Side-chain replacements in a minibinder against a DUF4258 protein

The target was a DUF4258 domain-containing protein from Pseudomonadota.

Target sequence: MNDANMQRIIRELAQKSENVFFEPHAKKRMRQRNITPTQVYACLRKGVIDEPAHENIRGNWKCTLRHQHAGDLVRLTAVIEKDENGDWIAVVTVF

Starting minibinder: MSKEEKVLAVLKIFLKAASSELPEDPDAAEWVREEMTSKAKRALESEDDGADKFLVYARRMAVIYQKYLNDPELLEKVDEVINA

Predicted structure:
Amino acid sequence: MNDANMQRIIRELAQKSENVFFEPHAKKRMRQRNITPTQVYACLRKGVIDEPAHENIRGNWKCTLRHQHAGDLVRLTAVIEKDENGDWIAVVTVF
Amino acid sequence: MSKEEKVLAVLKIFLKAASSELPEDPDAAEWVREEMTSKAKRALESEDDGADKFLVYARRMAVIYQKYLNDPELLEKVDEVINA
Repeated sequence: MNDANMQRIIRELAQKSENVFFEPHAKKRMRQRNITPTQVYACLRKGVIDEPAHENIRGNWKCTLRHQHAGDLVRLTAVIEKDENGDWIAVVTVF
Repeated sequence: MSKEEKVLAVLKIFLKAASSELPEDPDAAEWVREEMTSKAKRALESEDDGADKFLVYARRMAVIYQKYLNDPELLEKVDEVINA
């Protein structure tokens, strides 16, 4: 999978908040950095690849996205997860 | 097992896991208890596919939170109910 395709898939999935899940570490970093869920959704929906997409050891595609929202720069790491009900996004961390 | 019975059974599994005396992340455990209770209640009040949506949501929650609740069988237990 290349960066353009991964970015497109993330943008499509993130249109529905029900497809986006936050890992506890990401929630902790959001509190520490005063980053809101709205800013994270903006990054997923409008962001650009900041670190190239790669397949992790479990076979899931992972990338880093960045987006400037309302003057704030948001960077996050996302993984595309798969199950019998389709694909979904795990937000692993926020920078 | 009815869809409503599955929702309640899955909720009980999460509440037990999130009420462990030795959670890896107590703040995550508290959030899981509140979130799953709220989502289950909304699913049971729904007239349509609320139970099915809850079960999809719950399985994904188990994938993420199994480690943080220190319950390595959480996903398996949830799957057993979903497939019952």

All structures and binding changes described here are a computer model's predictions, and none was observed in an experiment.

The first candidate changed binder tryptophan 31 to aspartate and isoleucine 64 to phenylalanine. Trp31 had rested against target Lys27, and Ile64 against target Phe21, Glu23 and Trp88. Predicted binding was far weaker, so the starting design stayed. Asp31 formed a salt bridge with target Arg31 and Phe64 kept the same neighbours, but binder Ala28 and Val63 lost touch with target Pro24 and Trp88. The larger ring may have shifted the fit, although losing the tryptophan could also have mattered.

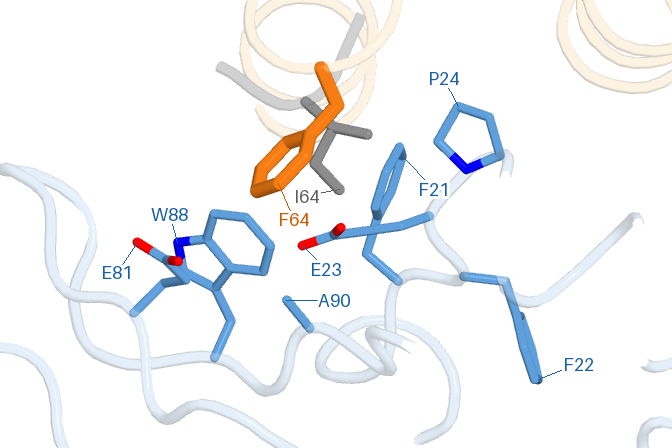
Isoleucine 64 to phenylalanine near target Phe21, Glu23 and Trp88, with the old side chain gray, the new one orange and target residues blue. Here and below, any dashes link polar atoms that lie close in one sampled model; the description keeps to bonds found in a majority of the models.

The next replacement was aspartate 27 to glutamate in the binder's second helix, where the aspartate had no steady target contact. Computed binding went up, making this the best design so far. Glu27 formed a salt bridge with target Arg31, and binder Asp25 gained one with target Lys28. The extra methylene probably brought the carboxylate within easier reach of this positive patch.

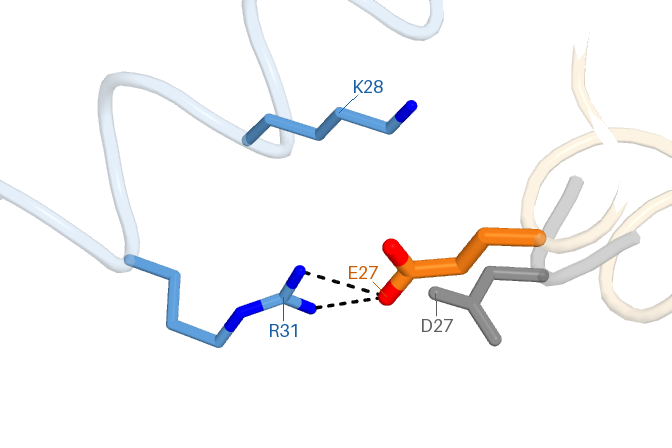
Aspartate 27 to glutamate, with target Lys28 and Arg31.

Building on that, a candidate combined lysine 67 to arginine in the third helix with asparagine 83 to histidine in the fourth. Neither old residue had engaged the target consistently. It was superior by the score, and both replacements were carried forward. His83 lay against target Glu84 and hydrogen-bonded to it, while Arg67 just grazed target Glu23. Both side chains suit acidic partners, but their contributions could not be separated.

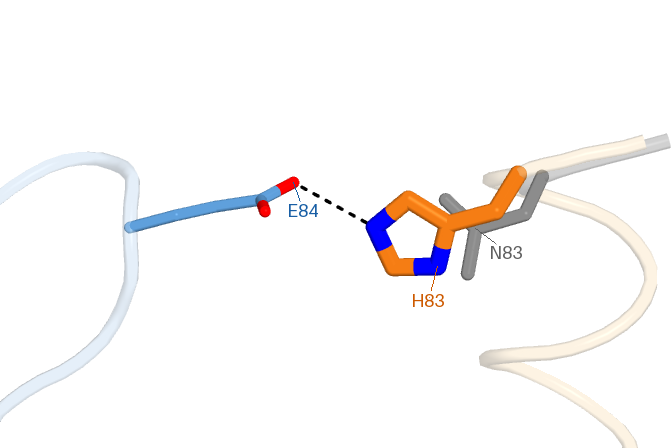
Asparagine 83 to histidine, with target Glu84.

Tryptophan 31 to aspartate was then paired with isoleucine 64 to leucine. By now Trp31 only brushed target Lys27, while Ile64 still met target Phe21, Glu23 and Trp88. Predicted binding was about the same, and the pair was not kept. Asp31 also brushed Lys27, and Leu64 kept its neighbours and added target Ala90. This hinted that phenylalanine had been the problem in the first candidate, though the rest of the binder had since changed.

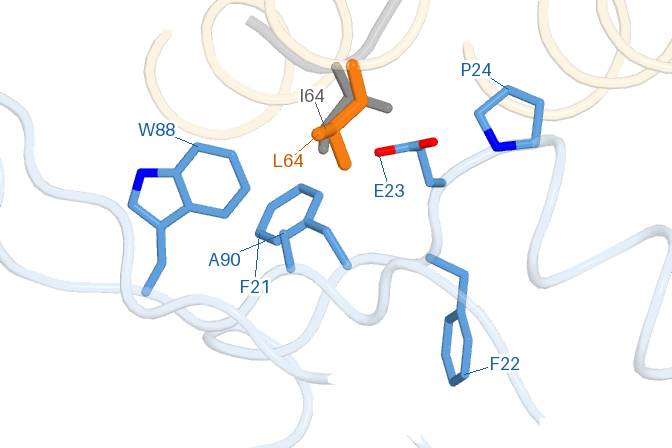
Isoleucine 64 to leucine, with target Phe21, Glu23, Trp88 and Ala90.

Another candidate changed valine 56 to threonine, at a third-helix position lying against target Asn85. It was level by the score, so valine stayed. Threonine preserved the contact and added a hydrogen bond to Asn85. A bond like this may gain little because both partners must give up bonds to water.

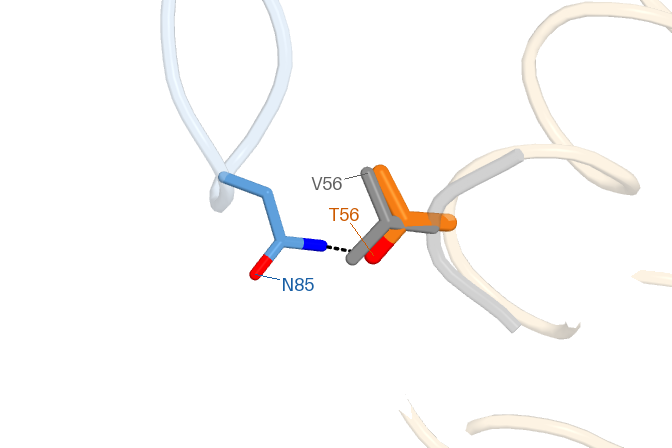
Valine 56 to threonine, with target Asn85.

Next came alanine 28 to phenylalanine in the second helix, where the alanine sat against target Pro24. This candidate was expected to be a much weaker binder and was dropped. Phe28 still touched Pro24, but the salt bridges from binder Asp25 and Glu27 disappeared, as did the contact between binder Ile64 and target Phe21. The ring probably needed more room than was available and displaced its surroundings.

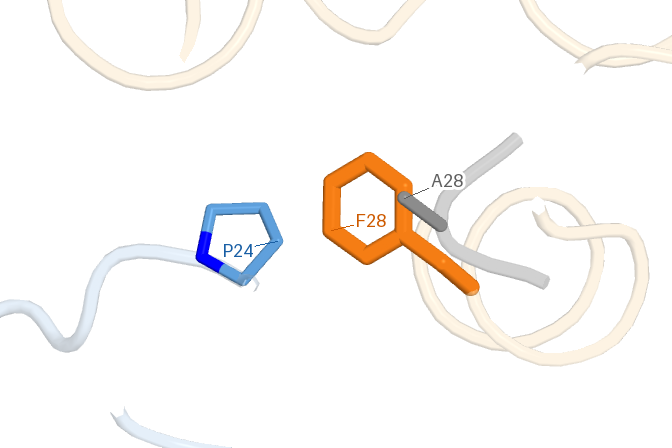
Alanine 28 to phenylalanine, with target Pro24.

Glutamate 27 to aspartate was tried with histidine 83 to serine. Glu27 had been paired with target Arg31, and His83 hydrogen-bonded to target Glu84. Computed binding went down sharply, and neither replacement was kept. Asp27 managed to hold the salt bridge this time, whereas Ser83 had no steady contact. That pointed toward the lost histidine, although the shorter acid may have shared the cost.

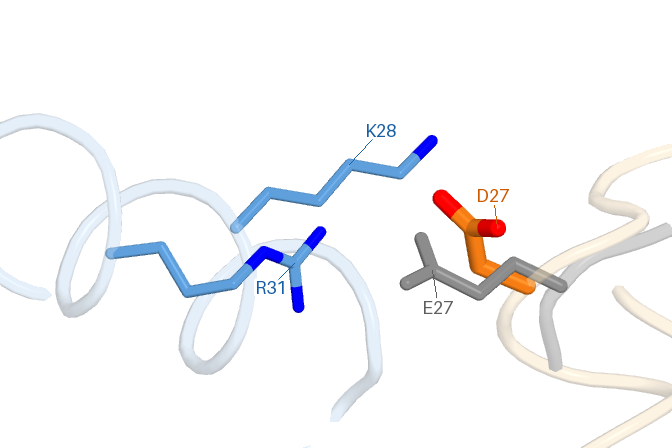
Glutamate 27 to aspartate, with target Lys28 and Arg31.

The following candidate carried alanine 17 to serine and methionine 61 to glutamine. Ala17, in the first helix, had no regular target partner, and Met61, in the third, lay against target Phe21. Predicted binding was stronger, and this became the best design so far. Ser17 stayed out of contact and Gln61 still met Phe21. Elsewhere, binder Glu27 settled against target Lys28, and binder Trp31 against target Pro24 and Lys27. The second helix may have seated more closely, but neither replacement could be credited alone.

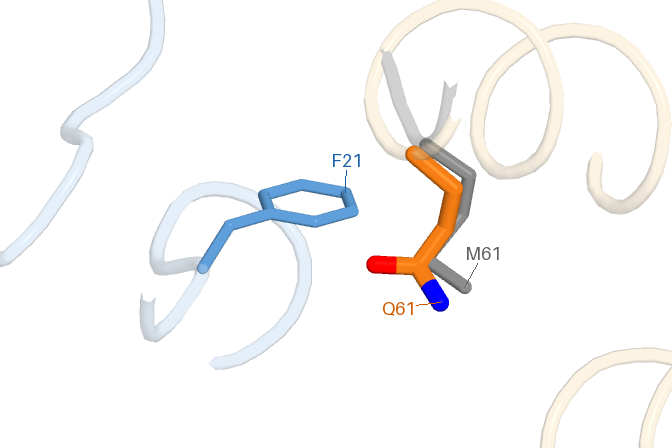
Methionine 61 to glutamine, with target Phe21.

On that design, valine 63 to serine altered a third-helix residue that touched target Trp88. Computed binding hardly moved, and valine was retained. Serine still reached Trp88, though binder Glu27 and Trp31 lost some contacts around target Pro24 and Lys28. This position apparently did not depend on a hydrophobic side chain.

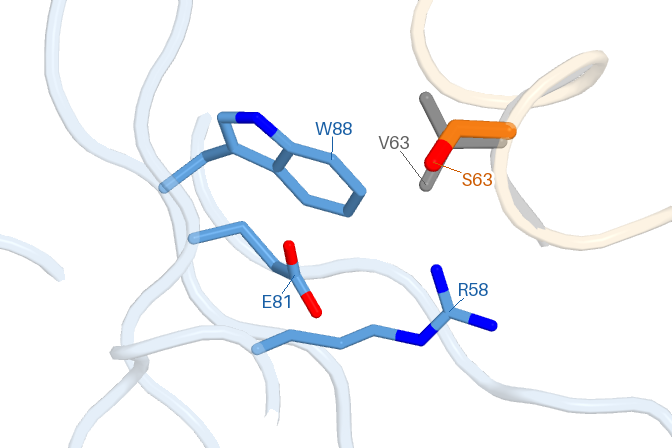
Valine 63 to serine, with target Arg58, Glu81 and Trp88.

Tyrosine 68 to asparagine replaced a binder residue that rested on target Pro24 and hydrogen-bonded to target Glu23. The candidate was comparable by the score and was not adopted. Asn68 kept the proline contact, but the hydrogen bond went, along with a salt bridge that binder Arg67 had by then formed with Glu23. These polar links seemed to be dispensable here.

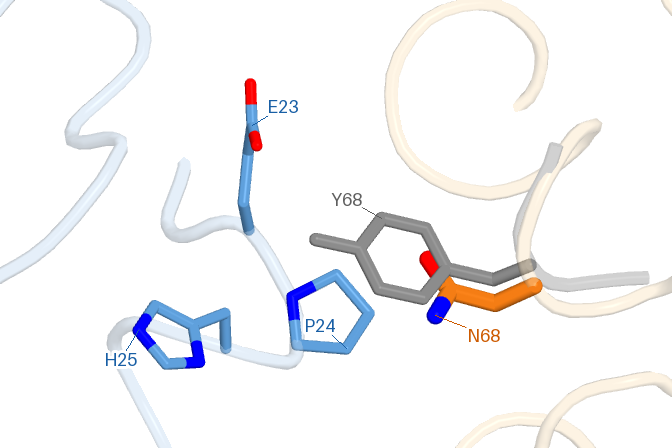
Tyrosine 68 to asparagine, with target Glu23, Pro24 and His25.

One candidate joined glutamate 27 to valine with valine 56 to glycine. Glu27 had engaged target Lys28 and Arg31, and Val56 target Asn85. Predicted binding was essentially unchanged, so the best design so far stood. Val27 touched Lys28 without any salt bridge, Gly56 only skimmed Asn85, and binder Trp31 gained contact with target Arg31. That new contact may have offset the losses, and a charge at position 27 was evidently not essential in this setting.

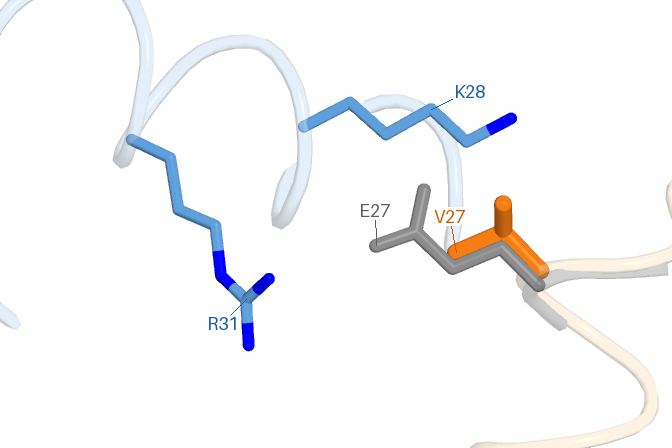
Glutamate 27 to valine, with target Lys28 and Arg31.

Then phenylalanine 14 to isoleucine was combined with glutamine 61 to methionine. Phe14, in the first helix, made no lasting target contact, and Gln61 touched target Phe21. The result was inferior by the score and was set aside. Ile14 stayed off the target and Met61 still met Phe21. Binder Glu27 and Trp31 lost the same contacts they had lost at no cost with Ser63, so the contacts did not explain the drop. It fit a preference for glutamine at 61, but Ile14 could instead have disturbed the binder's fold.

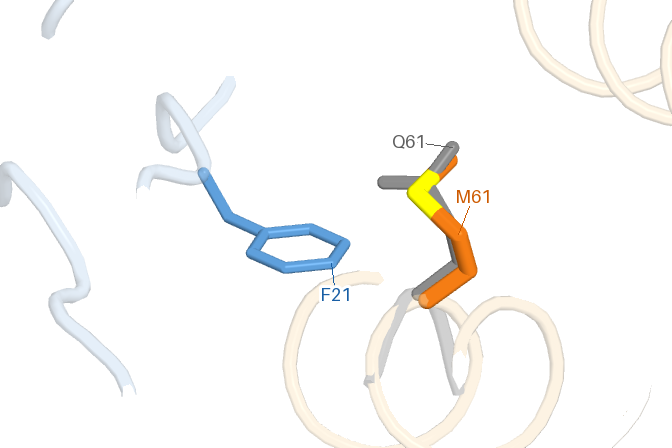
Glutamine 61 to methionine, with target Phe21.

Glutamate 35 to aspartate shortened a second-helix residue that formed a salt bridge with target Lys27. Computed binding stayed about level, and glutamate remained. Asp35 had no steady contact, presumably because it fell short of the lysine. The salt bridge therefore appeared to contribute little.

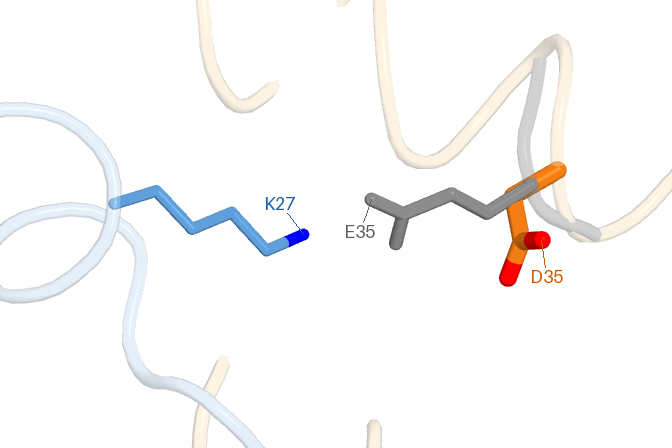
Glutamate 35 to aspartate, with target Lys27.

A further candidate changed glutamate 35 to leucine and tyrosine 57 to tryptophan. The old residues had contacted target Lys27 and Phe21, respectively. It was expected to bind about equally well and was not carried forward. Leu35 made only slight contact with Lys27, and Trp57 lay against Phe21 as tyrosine had. The larger ring seemed to fit without finding any new partner.

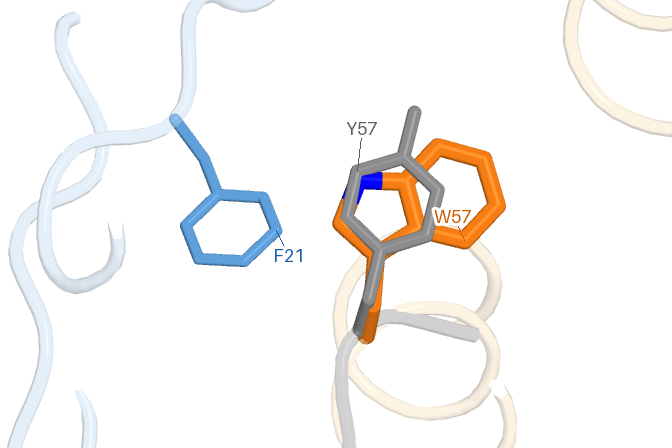
Tyrosine 57 to tryptophan, with target Phe21.

Glutamine 61 to arginine was tested alongside tyrosine 68 to phenylalanine. Gln61 had touched target Phe21, and Tyr68 target Pro24 and Glu23. Predicted binding was much weaker, and both were discarded. Arg61 kept the Phe21 contact and hydrogen-bonded to the backbone of target Phe22, while Phe68 kept Pro24 but lost the bond to Glu23. Since Asn68 had lost that bond harmlessly, the likelier cause was a long, charged arginine beside a hydrophobic surface, though this was not isolated.

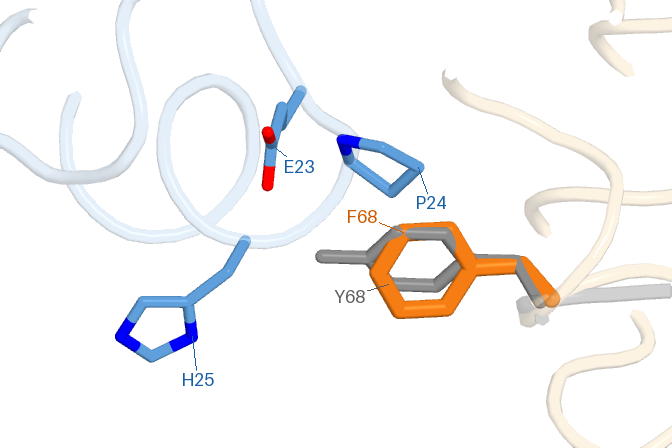
Tyrosine 68 to phenylalanine, with target Glu23, Pro24 and His25.

Isoleucine 64 to leucine was also tried alone, at the binder position touching target Phe21, Glu23 and Trp88. The candidate was on a par by the score, so isoleucine stayed. Leucine met the same residues, suggesting that either aliphatic side chain of this size filled the site.

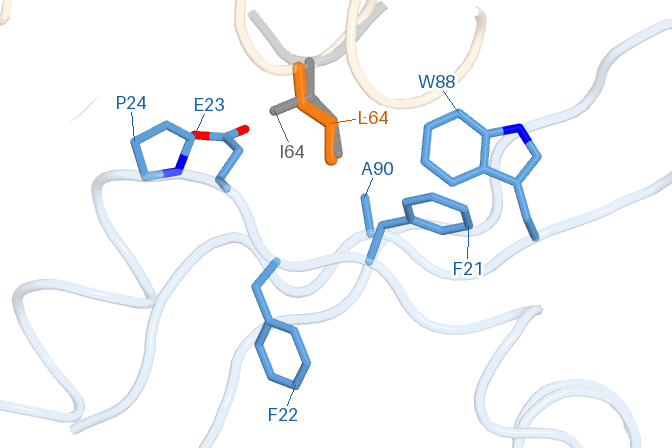
Isoleucine 64 to leucine, with target Phe21, Glu23 and Trp88.

The best design overall carried alanine 17 to serine, aspartate 27 to glutamate, methionine 61 to glutamine, lysine 67 to arginine and asparagine 83 to histidine. Its predicted binding was far stronger than that of the starting design, and its interface was modelled with confidence.

Final minibinder: MSKEEKVLAVLKIFLKSASSELPEDPEAAEWVREEMTSKAKRALESEDDGADKFLVYARRQAVIYQRYLNDPELLEKVDEVIHA

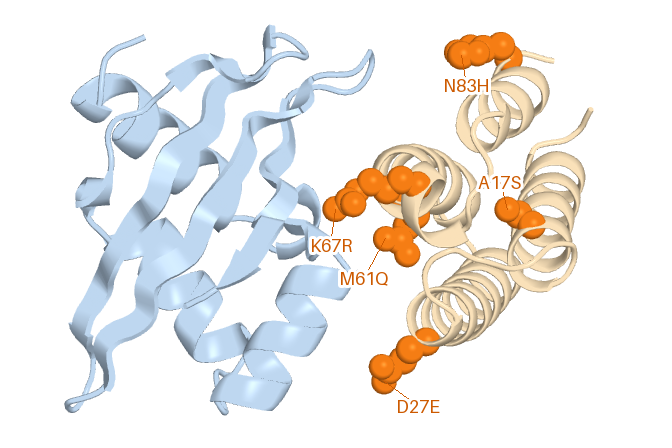
The whole final complex, with the target pale blue, the binder pale orange and side chains that differ from the start as orange spheres.

Overall, the predictions favored a close fit over target Phe21, Pro24 and Trp88, supplied mainly by the binder's third helix. That meant isoleucine or leucine at binder position 64, an aromatic ring at 57, neutral glutamine at 61 and small alanine at 28. Binder Arg60, which touched Phe21 and Trp88 and paired with target Asp83, and Tyr65, which lay on Pro24, were never varied.

Around that centre, the predictions favored glutamate over aspartate at binder position 27, facing target Lys28 and Arg31, although valine was tolerated in one pairing. They also favored the combination of His83 and Arg67 facing target Glu84 and Glu23. Binder positions 31, 35, 56, 63 and 68 each accepted at least one quite different side chain, and an added hydrogen bond did not guarantee stronger predicted binding. The clearest thing to avoid was a bulky ring at 28. Phenylalanine at 64, arginine at 61 and serine at 83 also looked unfavorable, though each was tested only alongside another replacement.